Mutating an antibody against cofilin

The antibody Fv considered here covers a helical patch and neighbouring loops on cofilin, an actin-binding protein. Every structure and outcome that follows comes from computation, and none has been checked by experiment.

Cofilin: MSSGVGVNVECLQAFEELKLRKKYKYIIFKMSDNLKEVVVEKTAETSTYPEFLENLPADEPRYAVYDFDYEKPGDGQRNKITFYSWTPDTSKIRQKMVYASSKDAIRRQLVGIAVEMQGTDLSEVDYDSVLEKASRFSTA

Starting antibody: VH: QVQLVQSGAEVKKPGASVKVSCKASGYTFTNFAIHWVRQAPGQGLEWMGYILILTGETKYNEKFKGKATMTSDTSASTAYMELSSLRSDDTAVYYCARDTEYSDYLLYWGQGTTVTVSS VL: DIVMTQSPSTLSASVGDRVTITCKASQSVGSYLAWYQQKPGKAPKLLISDASTLQSGVPSRFSGSGSGTEFTLTISSLQPDDFATYFCQQVDRTPLTFGQGTKLEIK

Numbering runs sequentially along each chain. Antibody residues are marked VH or VL, and unmarked residues belong to cofilin. The patch comprises I93, R94, K96, M97, A100 and S101, bordered by loop residues including N34, L35 and K92.

What happens if the starting antibody receives VH T30->I, VH F32->M, VH T55->V and VH E101->D? Computed binding goes down sharply. The threonines only grazed cofilin, but VH F32 lay against R94, and VH E101 made a backbone hydrogen bond to it. Disturbing that arginine's surroundings may be the cause, though the variant has no reliable pose to inspect.

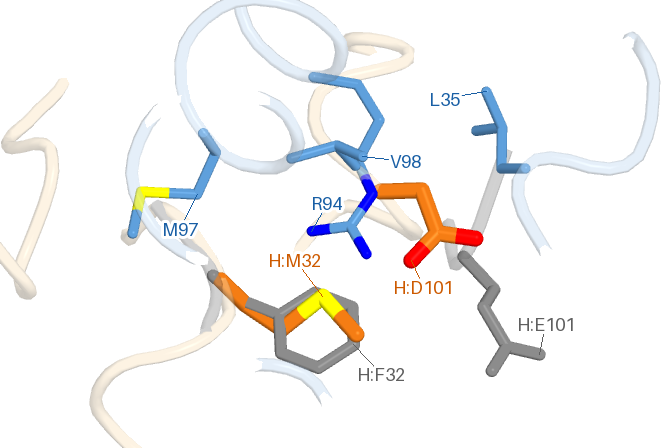
VH E101->D and VH F32->M overlaid on the earlier pose near R94 and M97, with old side chains gray, new ones orange and cofilin residues blue. These views use one predicted model apiece and draw its polar contacts as dashes; the text follows the consensus of the predictions, so the two can differ.

How about VH Y102->S with VH S103->W? The pair is predicted to be very harmful. The tyrosine covered N34 and L35, while the serine just brushed R94. Shrinking one probably sacrifices packing, and enlarging the other may crowd CDR-H3.

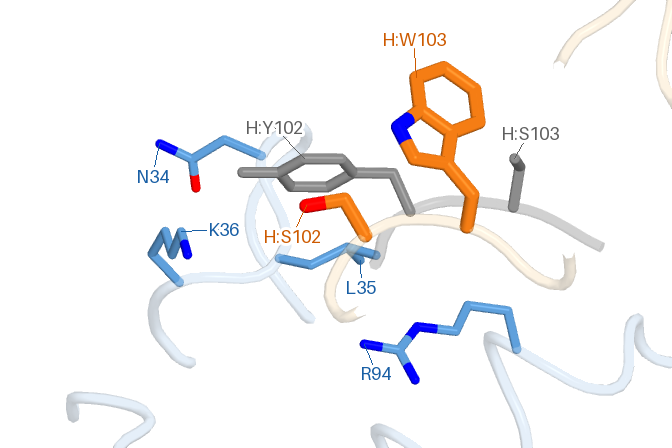
VH Y102->S and VH S103->W beside N34, L35 and R94.

And VH N31->I together with VH E101->P? Computed binding falls steeply, so the starting antibody remains the running best. Both original residues hydrogen-bonded to R94 through the backbone. Such bonds can survive a mutation, but they depend on loop shape, which proline in particular could alter.

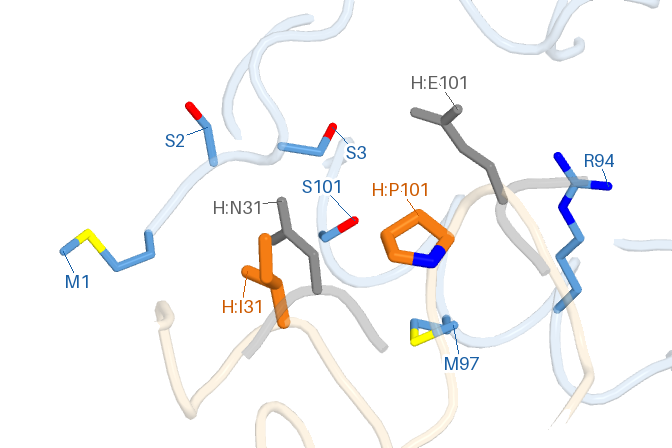
VH N31->I and VH E101->P with S3, R94 and M97.

What do you expect from VH N31->E and VH Y102->R? Computed binding goes up, and this variant becomes the running best. VH E31 keeps the backbone bond to R94 and adds packing against S3, while VH R102 takes over the contacts with N34 and L35. Arginine's long hydrocarbon stem can plausibly stand in for the ring, but either mutation could account for the gain.

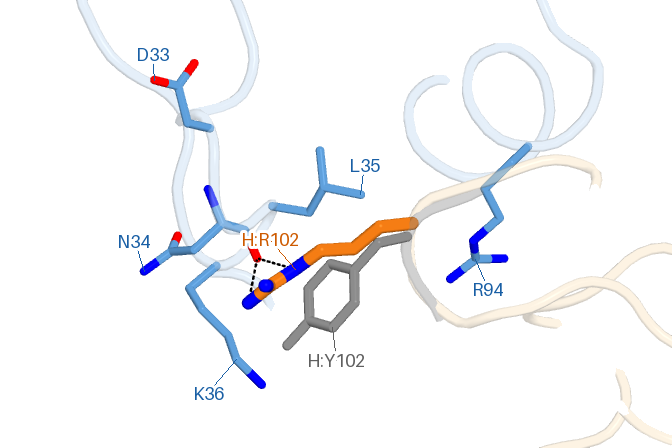
VH Y102->R beside D33, N34 and L35.

Where do VH F32->V and VL Y32->F take that design? Far down in computed binding. Valine has less reach than the ring that rested on R94, and phenylalanine lacks the hydroxyl of the tyrosine that lay against K92. Without a dependable pose, we cannot say which loss matters.

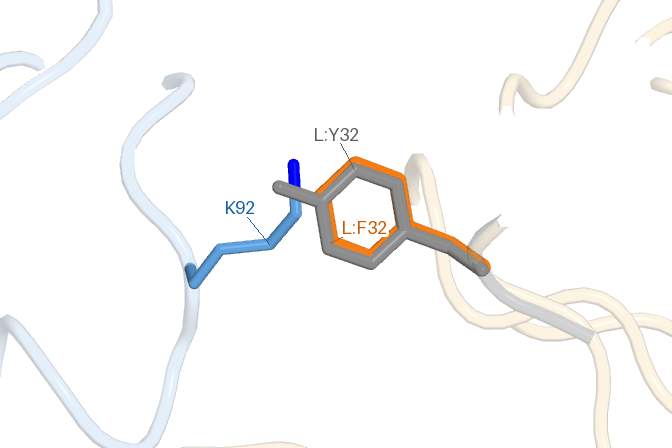
VL Y32->F next to K92, overlaid on the earlier pose.

What if VL Y32->F is paired with VH R102->D? This too is predicted to do great harm. Aspartate is short and charged, probably a poor cover for N34 and L35. However, both this variant and the previous one remove the hydroxyl near K92, so that mutation is also suspect.

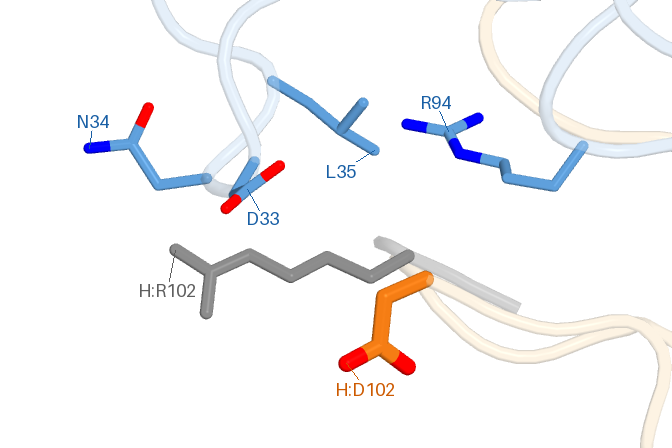
VH R102->D with D33, N34 and L35.

How does the running best respond to VH E57->K and VH R102->S? Its computed binding drops heavily. VH E57 formed a salt bridge with K96, and lysine would put like charges there. Serine, meanwhile, offers N34 and L35 little surface. Both effects may contribute.

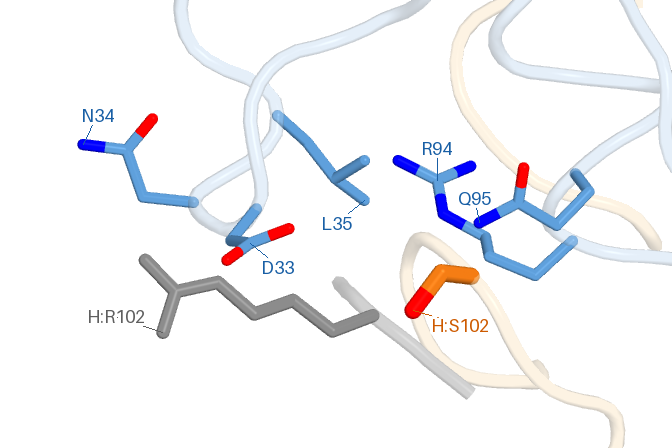
VH R102->S overlaid on the earlier pose near N34 and L35.

What follows from VH D99->E and VH S103->G? They are predicted to be helpful, and both join the running best. The aspartate scarcely reached R94, whereas glutamate, one carbon longer, packs against it and forms a salt bridge. Glycine, like the serine before it, only skims R94. The bridge is a tempting explanation, although glycine's flexibility could also help the loop settle.

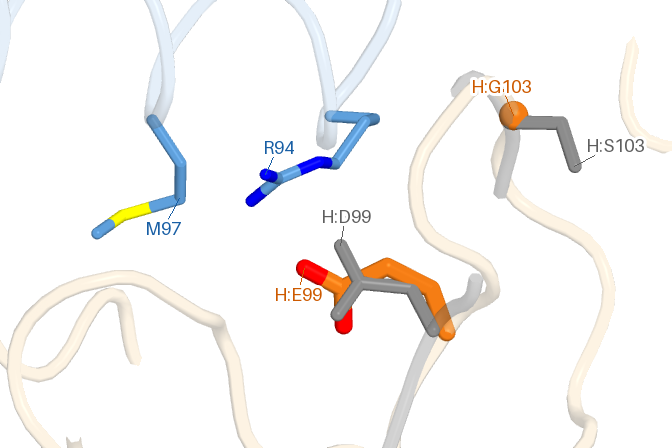
VH D99->E and VH S103->G near R94 and M97.

Now, what of VH E31->I, VH E57->D, VH E101->I and VH R102->S together? Computed binding goes down a long way, and no trustworthy pose emerges. The replaced residues touched S3, N34, L35, R94 and K96. Aspartate keeps the negative charge but may fall short of K96, and serine may again leave L35 uncovered. No single mutation can be blamed.

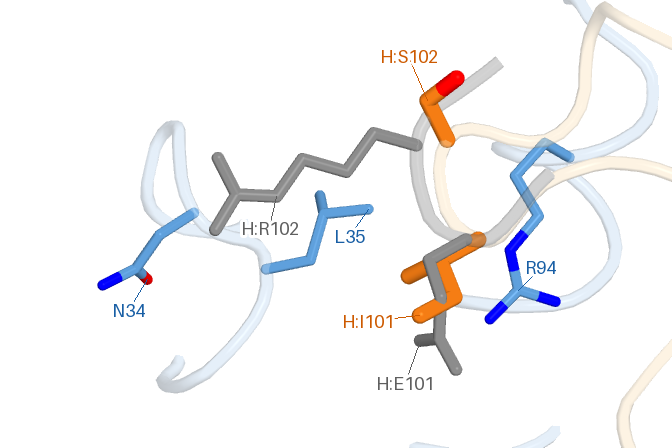
VH R102->S and VH E101->I overlaid on the earlier pose by N34, L35 and R94.

What would VH E99->S, VH T100->D, VH R102->L and VL L96->W do? They raise computed binding, giving a new running best. Tryptophan packs against I93, which the old leucine hardly touched, and VH L102 maintains contact with N34 and L35. VH S99 gives up the packing and salt bridge with R94, while VH D100 stays at that arginine's fringe. Elsewhere, VH L54 picks up contact with M97, and VH L52 loses K96. Better hydrophobic packing may outweigh the lost bridge, which is evidently dispensable in this combination.

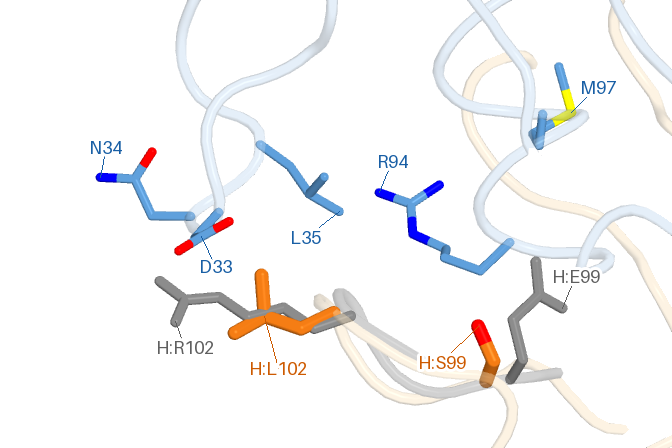
VH R102->L and VH E99->S with N34, L35 and R94.

How do VH Y50->M and VH D104->Y fare? The prediction is a severe loss of binding. VH Y50 touched I93 and hydrogen-bonded to K96. VH D104 nestled against K92 and I93 and bonded to the backbone of I93 and R94. A small carboxylate suits the exposed amides at the start of a helix, a role tyrosine is unlikely to fill, and methionine has no hydroxyl to offer K96.

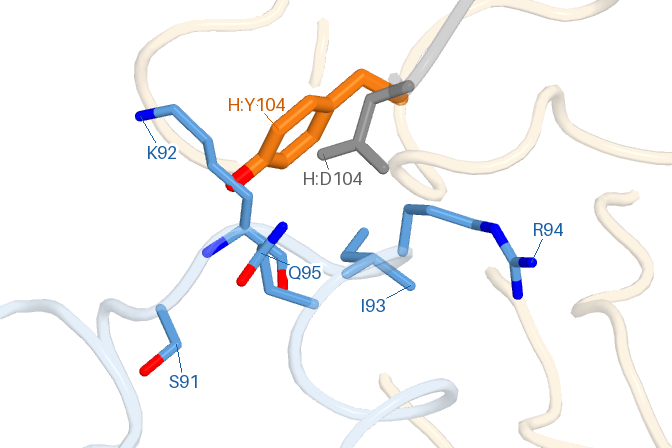
VH D104->Y overlaid on the earlier pose beside K92, I93 and R94.

What about VH Y50->L with VL Y32->A? Computed binding plunges. Leucine cannot reproduce the side-chain hydrogen bond to K96, and alanine removes the ring that met K92. Both tyrosines seem useful, though neither is tested alone.

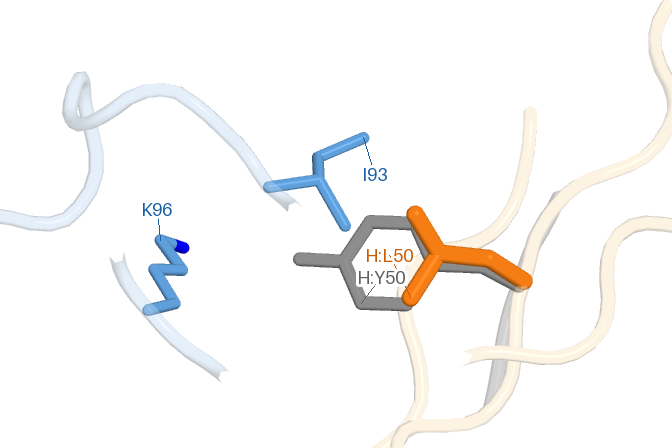
VH Y50->L overlaid on the earlier pose near I93 and K96.

Which way do VH E31->I, VH L54->N, VL S31->N and VL W96->Y move things? They are predicted to be strongly harmful. VH L54 sat on M97, A100 and S101, a largely nonpolar surface that probably suits asparagine less well. The contacts of VH E31 with S3 and R94, and of VL W96 with I93, are also at risk. VL S31 had no consistent contact to lose.

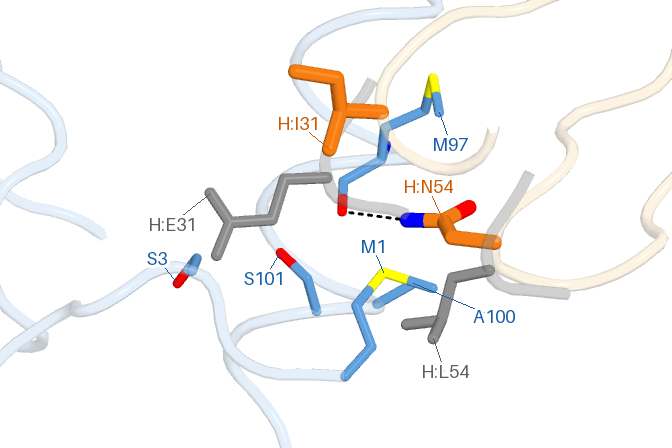
VH L54->N and VH E31->I with S3, M97, A100 and S101.

What comes of VH F32->Y and VL W96->Y? Computed binding goes down greatly, and the pose shifts. VL Y96 still meets I93, but VH Y32 leaves R94 and merely grazes M97. VH E31 loses its bond to R94, VH H35 and VH L54 lose their packing on I93 and M97 respectively, and VH E57 approaches the like-charged D89. VH L52 regains K96 and VH L102 adds a backbone bond to R94, apparently too little compensation. Even swaps among aromatic residues can rearrange an interface.

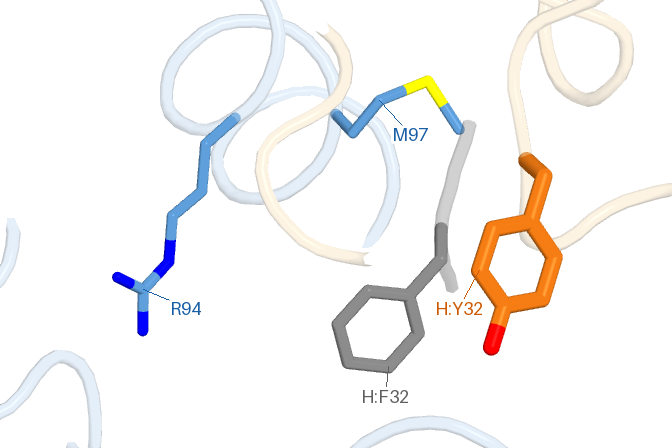
VH F32->Y near R94 and M97.

The best design overall therefore carries VH N31->E, VH D99->S, VH T100->D, VH Y102->L, VH S103->G and VL L96->W. Its computed binding is far above that of the starting antibody, and its interface is modelled with confidence.

Final antibody: VH: QVQLVQSGAEVKKPGASVKVSCKASGYTFTEFAIHWVRQAPGQGLEWMGYILILTGETKYNEKFKGKATMTSDTSASTAYMELSSLRSDDTAVYYCARSDELGDYLLYWGQGTTVTVSS VL: DIVMTQSPSTLSASVGDRVTITCKASQSVGSYLAWYQQKPGKAPKLLISDASTLQSGVPSRFSGSGSGTEFTLTISSLQPDDFATYFCQQVDRTPWTFGQGTKLEIK

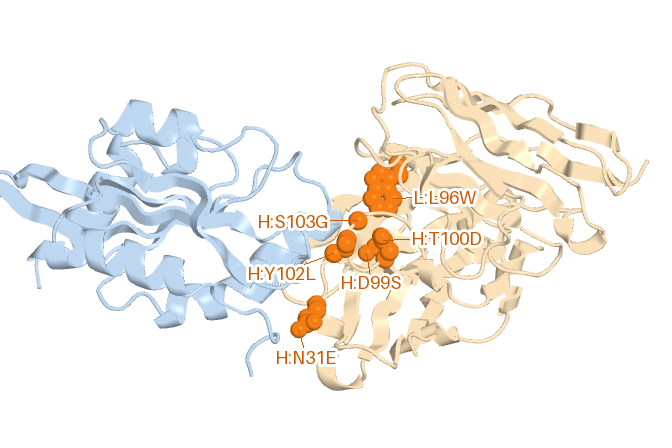
The final complex, with cofilin pale blue, the antibody pale orange and side chains that differ from the start as orange spheres.

So what does cofilin want from a binder? The predictions favor polar partners for its basic residues: acidic VH E57 and the hydroxyl of VH Y50 for K96, and acidic VL D92 alongside VL Y32 for K92. Around R94 they favor phenylalanine at VH 32, backbone bonds from VH 31 and VH 101, and a small aspartate at VH 104 holding the start of the helix.

They also favor hydrophobic cover, with VH Y50, VH H35 and VL W96 around I93, leucines at VH 52 and VH 54 over M97, and enough side chain at VH 102 to lie on N34 and L35, as leucine, arginine and tyrosine all do. Because the mutations came in groups, the warnings are inferences: avoid short polar residues at VH 102 or VH 54, a positive charge facing K96, proline at VH 101, and replacement of VH F32, VH Y50, VH D104 or VL Y32.